The target is 5-carboxymethyl-2-hydroxymuconate isomerase, an enzyme from Pseudomonadota. Its site is a largely helical surface, with hydrophobic side chains bordered by polar and charged ones.

Target sequence: MPHCIVEHSASLDGELILPLVFSGAMKSALFEADGSDIKVRSIAYQCYLTGQATSYFVHVVLKILSGRTPAQKQMLSRSVLAQLQTLEIPRCSLTAEVVDIERASYSKWVSGS

Starting sequence of the 73-residue minibinder: NPPPGENETPAAREQRLLNQRVAVIEAAAQRLRDTFDRRQRAAAQGQGGQQIPMSPEAFERFMDFQRRAIRNL

Modelled complex:
Amino acid sequence: MPHCIVEHSASLDGELILPLVFSGAMKSALFEADGSDIKVRSIAYQCYLTGQATSYFVHVVLKILSGRTPAQKQMLSRSVLAQLQTLEIPRCSLTAEVVDIERASYSKWVSGS
Amino acid sequence: NPPPGENETPAAREQRLLNQRVAVIEAAAQRLRDTFDRRQRAAAQGQGGQQIPMSPEAFERFMDFQRRAIRNL
Repeated sequence: MPHCIVEHSASLDGELILPLVFSGAMKSALFEADGSDIKVRSIAYQCYLTGQATSYFVHVVLKILSGRTPAQKQMLSRSVLAQLQTLEIPRCSLTAEVVDIERASYSKWVSGS
Repeated sequence: NPPPGENETPAAREQRLLNQRVAVIEAAAQRLRDTFDRRQRAAAQGQGGQQIPMSPEAFERFMDFQRRAIRNL
């Protein structure tokens, strides 16, 4: 059950970023084939400071239920990163990380139709 | 794809799920194309925001990347 949280420089277009993250998660094949369990959202930052040589950033936190192997998690973050790289934004830091959600404390309900 | 019948083999099930995953990825790529087209129209009319536009060439490379990646699923 992935919650994909995107943090990015406000000068970047979140509406172009979100489908890339969704597609990266889908291509990992770790989640439902119909995409119904993937949720992607973004926060744009007006004020930030990056290191030398970069002017922009995109960072994705992929929160998933625990139990995936380290190799699966690395493949997931790399799949998302590969999608983000297609934006070809100059002087931009792109990062993705995977964070486990504790299964015992996670609750979910989805309304019908 | 309609729901599977009770005689679906494991191989048929895997193909059905792969087809579904491909269709979902293609729909996401189409939504991105629609968003990109809206942004390009707004920029051409001087109505675009302060956001950095994706070039048409970079977008076409993205679309080609998606098509190749889907073939390799």

Binder helix 1 lies along the target stretch from D13 to D34, which includes L16, P19, L20, F22 and M26. A binder loop passes target S11 and Y56, and helix 2 meets target K27, Q83, T86 and E88.

Every structure and outcome here comes from computation, not measurement. Each mutant is built on and compared with the parent sequence, the best design so far. Residues belong to the binder unless marked as the target's.

## Mutant 1: R38Y

What happens when tyrosine replaces R38 in helix 1? The mutant ranks about the same, so the parent sequence stays. R38 forms a salt bridge with target E15, whereas tyrosine finds no lasting contact, suggesting that this charge pair is dispensable.

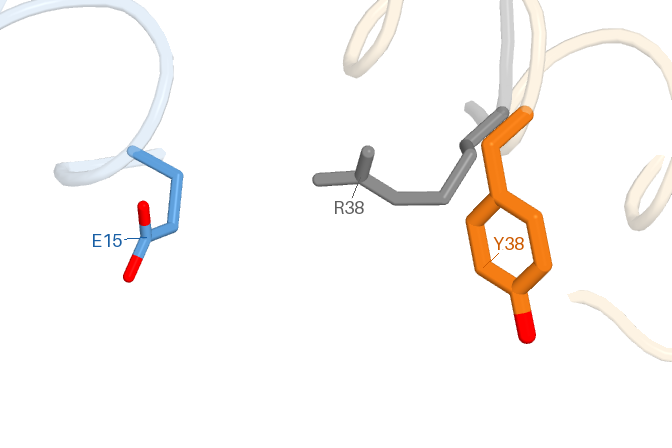
R38Y beside target E15, with the old side chain gray, the new one orange and target residues blue. Dashes in these pictures mark polar contacts in a single prediction; the discussion ignores those that don't recur across predictions.

## Mutant 2: Q50S

Does it matter if Q50 in the loop shrinks to serine? The ranking hardly moves, and Q50 is kept. Glutamine only grazes target S11 and serine has no stable partner, so there seems little to lose.

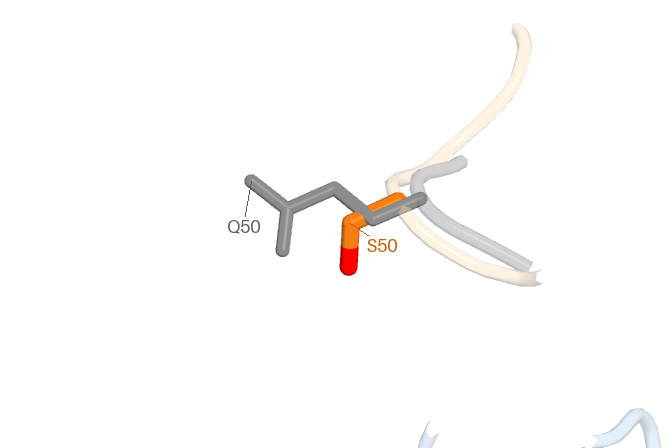
Q50S, with no target residue near enough to show.

## Mutant 3: L32F

How does an aromatic ring fare in place of L32 in helix 1? L32F ranks about level and is not adopted. Leucine rests against target L16, P19 and L20. Phenylalanine covers the same hydrophobic patch and also reaches target L87, with no evident benefit.

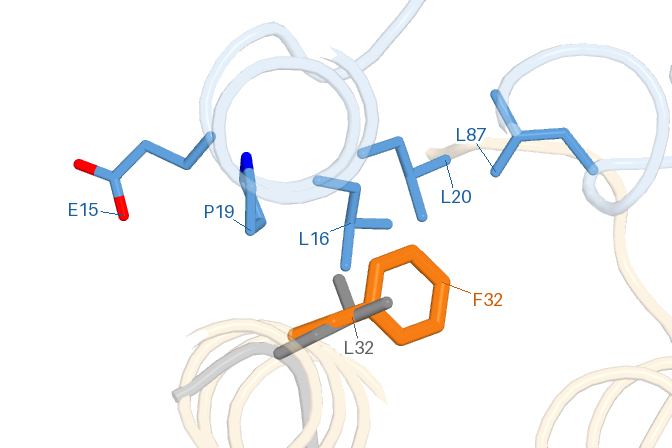
L32F among target E15, L16, P19, L20 and L87.

## Mutant 4: R21M/M54I

What comes of pairing R21M in helix 1 with M54I in the loop? This mutant is less likely to bind, by the model, and is dropped. In the parent sequence, R21 lies against target M26, A29 and A33, and M54 against target L87. The mutant cannot be placed reliably on the target, and either change could be responsible.

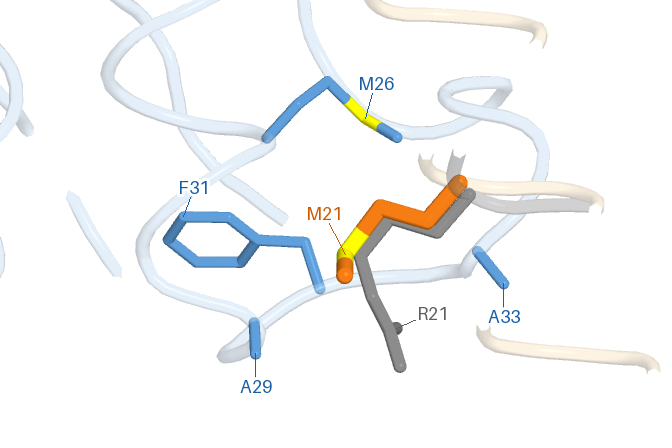
R21M with target M26, A29, F31 and A33.

## Mutant 5: F36L/R39A

How does helix 1 respond to two smaller side chains, F36L and R39A? The pair ranks lower and is discarded. F36 only brushes target L16, while R39 makes salt bridges with target D13 and E15. Losing that charge pairing may matter, but the mutant's placement is uncertain and the two effects cannot be separated.

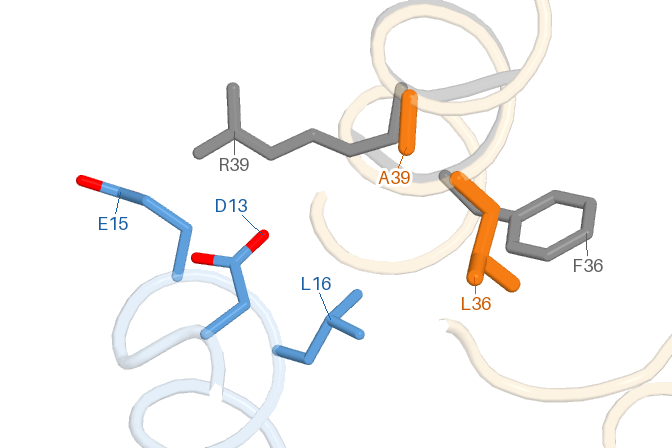
F36L/R39A near target D13, E15 and L16.

## Mutant 6: L17H/M54F

What do L17H in helix 1 and M54F in the loop do together? They leave the rank essentially unchanged, and neither is kept. Histidine meets target A33 as leucine does, and phenylalanine takes over methionine's hydrophobic contact with target L87. R21 gains a backbone-to-backbone hydrogen bond with target A33, to no apparent advantage.

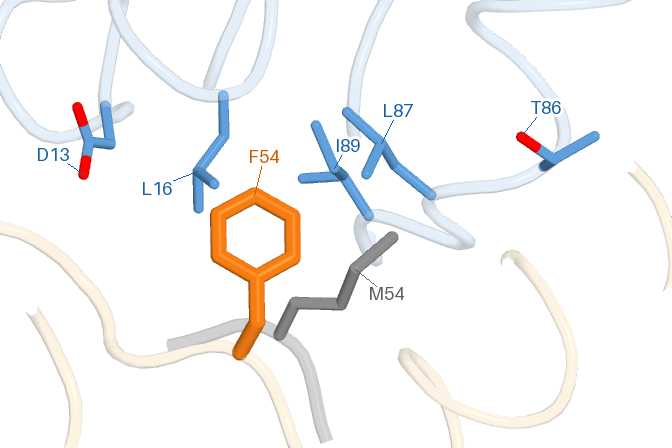
M54F with target D13, L16, T86, L87 and I89.

## Mutant 7: A28L

What if A28 in helix 1 grows into leucine? The mutant ranks higher and becomes the parent sequence. Alanine reaches only target F22, whereas leucine spans target P19, F22 and S23, probably filling space between the helices with nonpolar surface. Nearby, R21 gains the backbone hydrogen bond with target A33, while Q20 loses touch with target D34 and V24 with target F22.

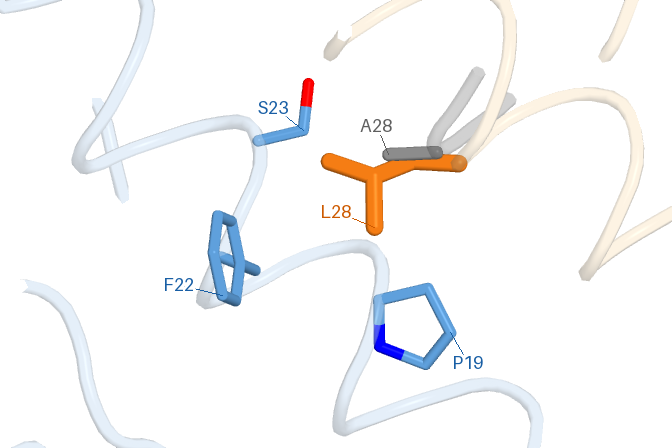
A28L facing target P19, F22 and S23.

## Mutant 8: N72D

Does a negative charge near the binder's C-terminus, from N72D, make a difference? By the model, binding is about as likely as before, so N72 remains. Neither side chain holds a persistent contact with the target here.

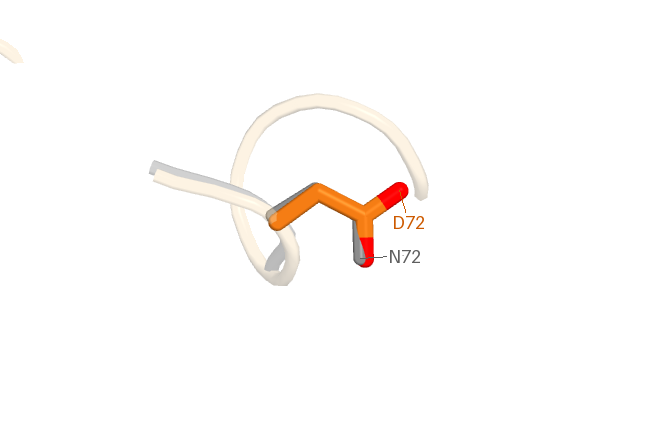
N72D, with no target residue within drawing range.

## Mutant 9: L32Q

How does polar glutamine compare with leucine at position 32? L32Q ranks lower, and leucine stays. The mutant has no dependable modelled position. A likely reason is that target L16, P19 and L20, which leucine covers, offer an amide no side-chain hydrogen bonds to replace those it makes with water.

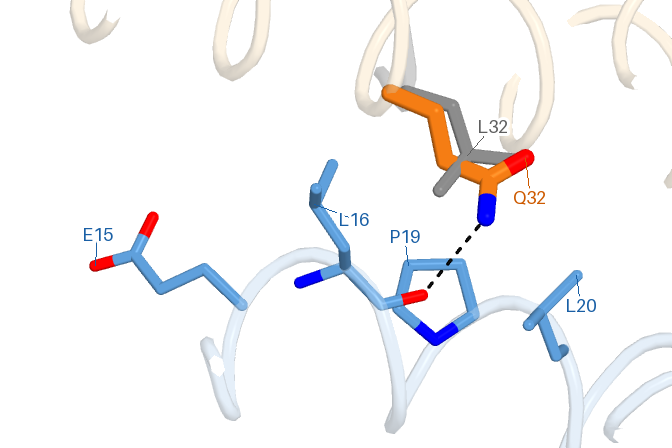
L32Q beside target E15, L16, P19 and L20.

## Mutant 10: I25M

What follows when branched I25 in helix 1 becomes flexible methionine? The mutant is more likely to bind, by the model, and I25M is carried forward. Isoleucine touches target M26 and K27, but methionine only target M26, so local contacts do not explain the gain.

The interface may settle differently as a whole. Q20 regains target D34, F65 meets target Q83, and a hydrogen bond to target K27 now comes from the backbone of A69 instead of from Q66.

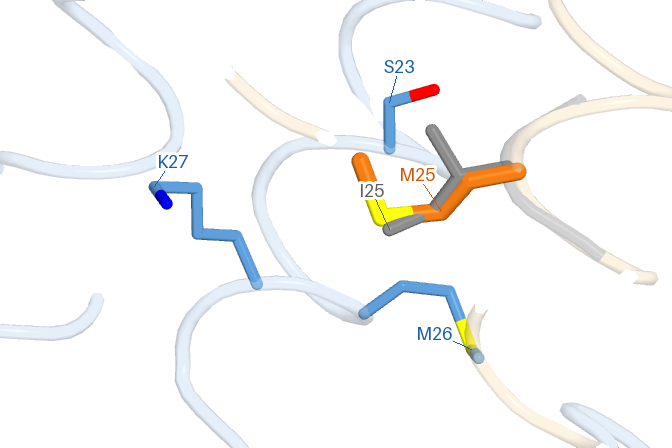
I25M with target S23, M26 and K27.

## Mutant 11: L17Y

Does tyrosine at position 17 of helix 1 alter the outcome? L17Y ranks alongside the parent sequence and is set aside. Like leucine and histidine, tyrosine leans on target A33, a contact that seems undemanding. Elsewhere, F62 picks up target L87.

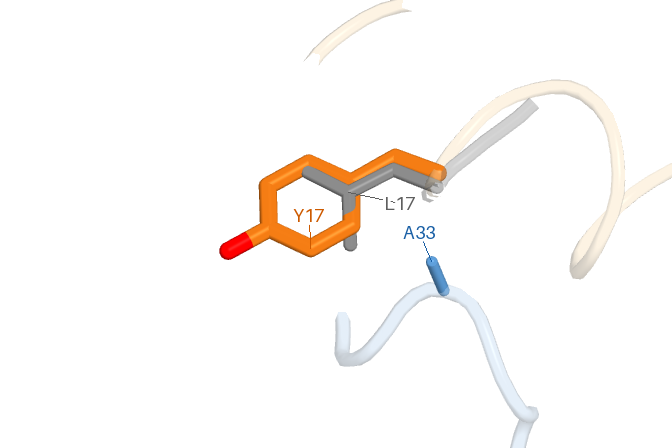
L17Y next to target A33.

## Mutant 12: R31Y

What is the effect of swapping R31 in helix 1 for tyrosine? The mutant ranks lower, so arginine is retained. Both side chains sit against target P19, leaving the drop unexplained by contacts. Arginine's charge or flexibility may suit a spot near acidic target E15.

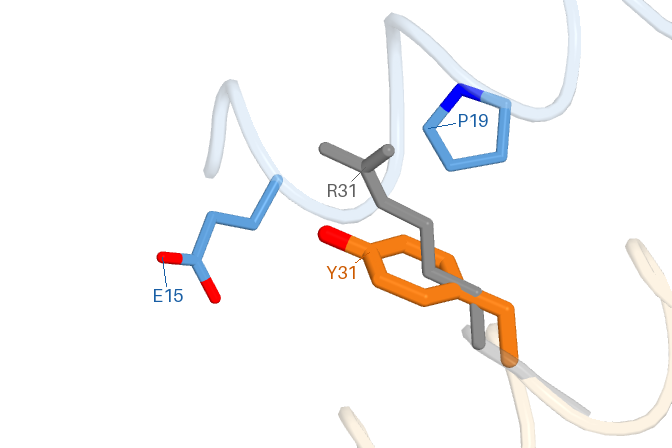
R31Y near target E15 and P19.

## Mutant 13: R21A

What happens when R21 is trimmed to alanine? R21A is far less likely to bind, by the model, and is rejected. R21 lies across target M26 and A33 and shares a backbone hydrogen bond with the latter, while the mutant yields no trustworthy arrangement. Alanine could still form that bond in principle, so the loss probably stems from the missing side chain.

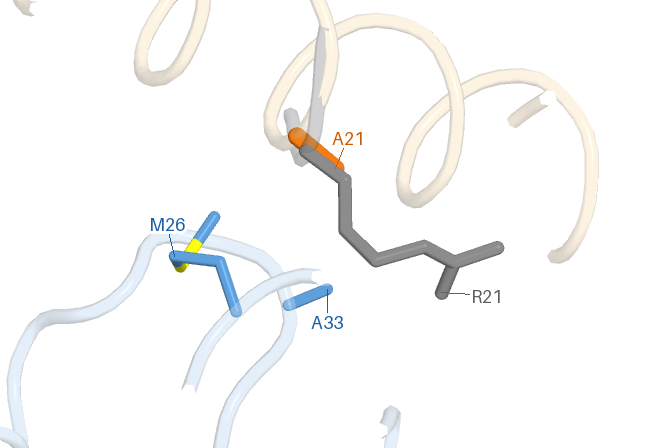
R21A with target M26 and A33.

## Mutant 14: Q66L

How does leucine fare in place of Q66 in helix 2? It ranks far lower, and glutamine stays. Q66 hydrogen-bonds to target Q83, which leucine's side chain cannot do despite its similar size. That polar link may help position helix 2, though the mutant's own contacts are too uncertain to read.

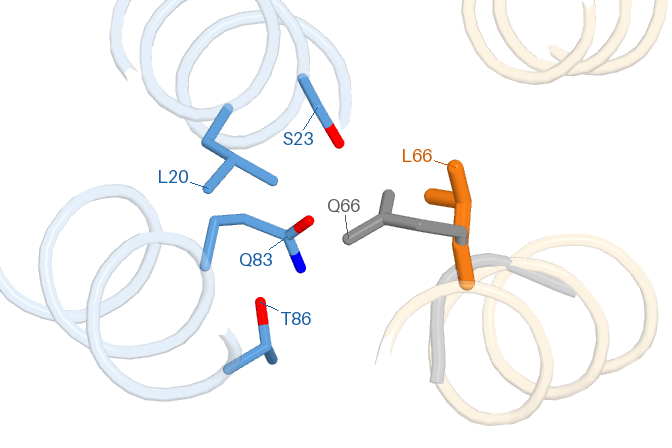
Q66L among target L20, S23, Q83 and T86.

## Mutant 15: Q50H/L73F

What results from combining Q50H in the loop with L73F at the C-terminus? The pair ranks higher, and both changes enter the parent sequence. H50 only skims target A10 and S11, much as glutamine skims target S11. F73 settles against target K27, which leucine hardly reaches, plausibly using lysine's hydrocarbon stem. Neither change is tested alone, so neither can claim the gain.

Elsewhere, F62 adds target L87 and Q66 hydrogen-bonds to target T86. Q20 parts from target D34 and F65 from target Q83, and R61 loses its salt bridge with target E88.

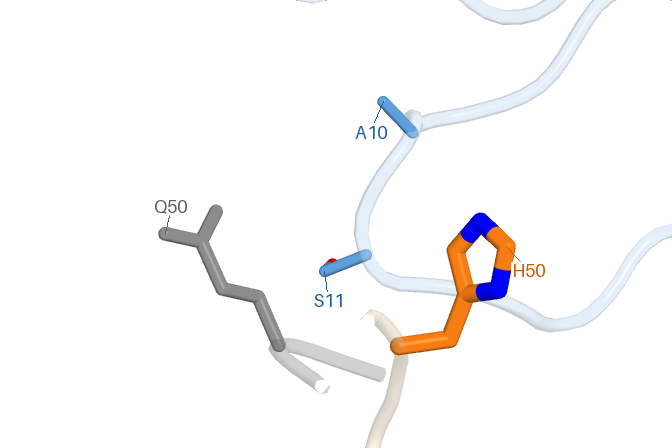
Q50H beside target A10 and S11.

## Mutant 16: F62M

What if methionine replaces the ring of F62 in helix 2? F62M ranks far higher and gives the new parent sequence. Both residues contact target L20, T86 and L87, so the slimmer, more flexible chain may simply fit this patch better. Consistent with that, M25 reaches target S23, F65 reaches target A82 and R61 recovers its salt bridge with target E88, although Q66 loses its hydrogen bond to target T86.

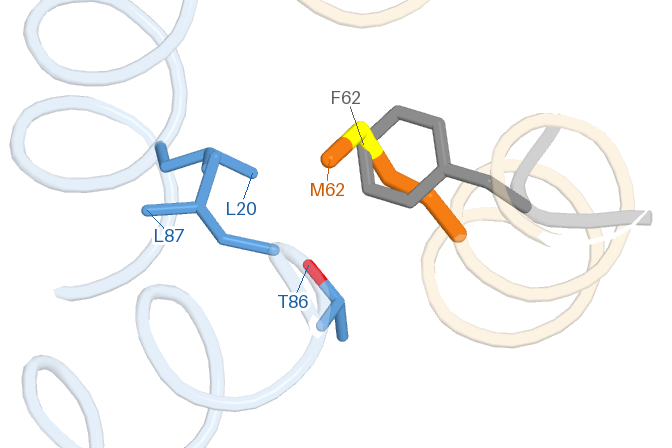
F62M against target L20, T86 and L87.

## Mutant 17: L32M

How does methionine do at position 32? The rank is much the same, and L32 is kept. Methionine holds target P19 and L20 but lets go of target L16. Taken with the phenylalanine and glutamine results, this suggests that hydrophobic character matters more here than exact shape.

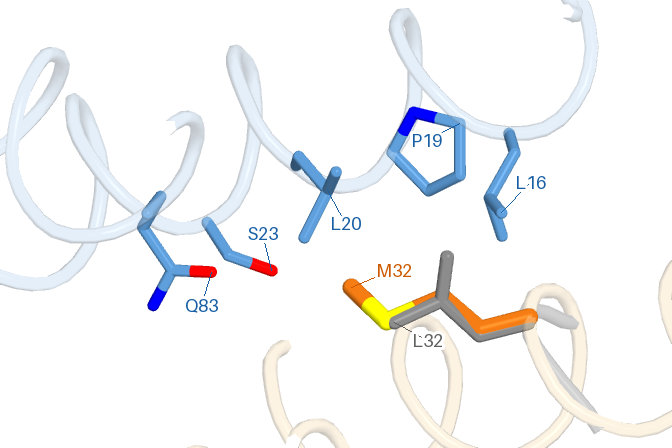
L32M with target L16, P19, L20, S23 and Q83.

## Mutant 18: R39H

What does histidine do in place of R39? The mutant is about equally likely to bind, by the model, and is not taken forward. Arginine's salt bridge with target D13 gives way to hydrogen bonds with target D13 and E15, plus packing against the latter. These contacts appear to compensate.

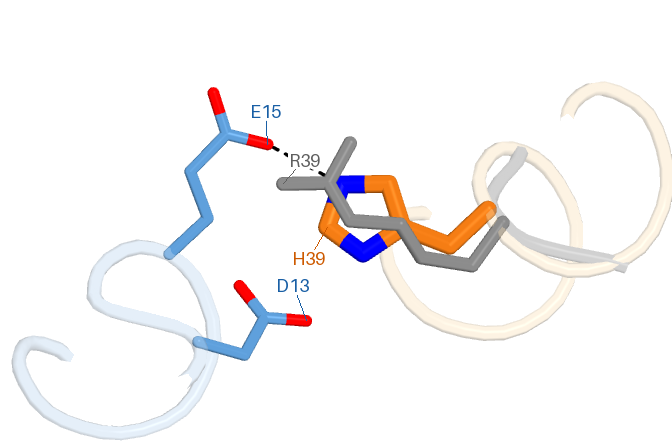
R39H near target D13 and E15.

## Mutant 19: R38H

And what does histidine do in place of neighbouring R38? It ranks about even, leaving the parent sequence intact. As with tyrosine, the salt bridge to target E15 disappears and nothing durable replaces it, again implying that it contributes little.

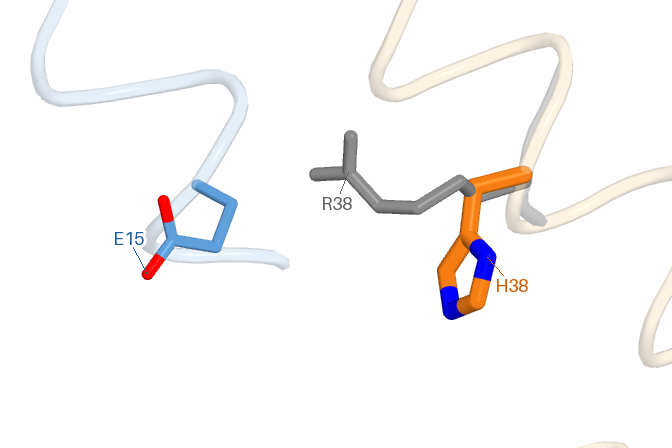
R38H beside target E15.

## What the predictions favor

The best design overall is mutant 16, which carries I25M/A28L/Q50H/F62M/L73F. It ranks far higher than the start, and its interface is predicted with confidence.

Final sequence: NPPPGENETPAAREQRLLNQRVAVMEALAQRLRDTFDRRQRAAAQGQGGHQIPMSPEAFERMMDFQRRAIRNF

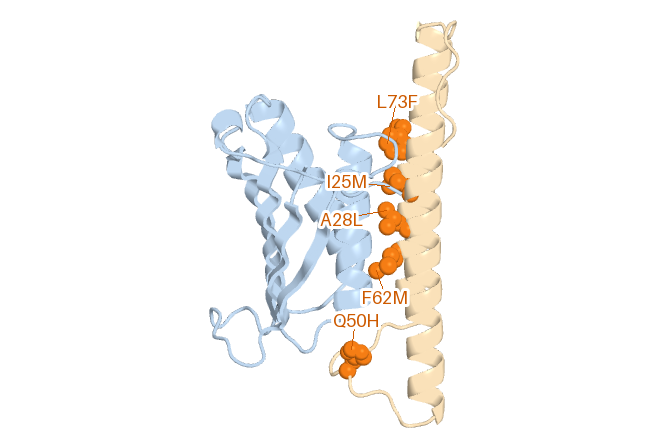
The final complex, with the target pale blue, the binder pale orange and side chains that differ from the start as orange spheres.

The predictions favor a well-fitted hydrophobic centre: leucine at 28 over target P19, F22 and S23, methionine at 25 by target M26, a nonpolar residue at 32, and especially methionine at 62 against target L20, T86 and L87. H50 and F73 are favored as a pair.

Around that centre, they favor a long arginine at 21 across target M26 and A33, and glutamine at 66 to hydrogen-bond with target Q83. Positions 17, 38 and 72 tolerate the changes tried, and 39 accepts arginine or histidine opposite the target's acidic residues.

The changes predicted to cost most are alanine at 21 and leucine at 66. Glutamine at 32, tyrosine at 31 and the pairs R21M/M54I and F36L/R39A are also disfavored.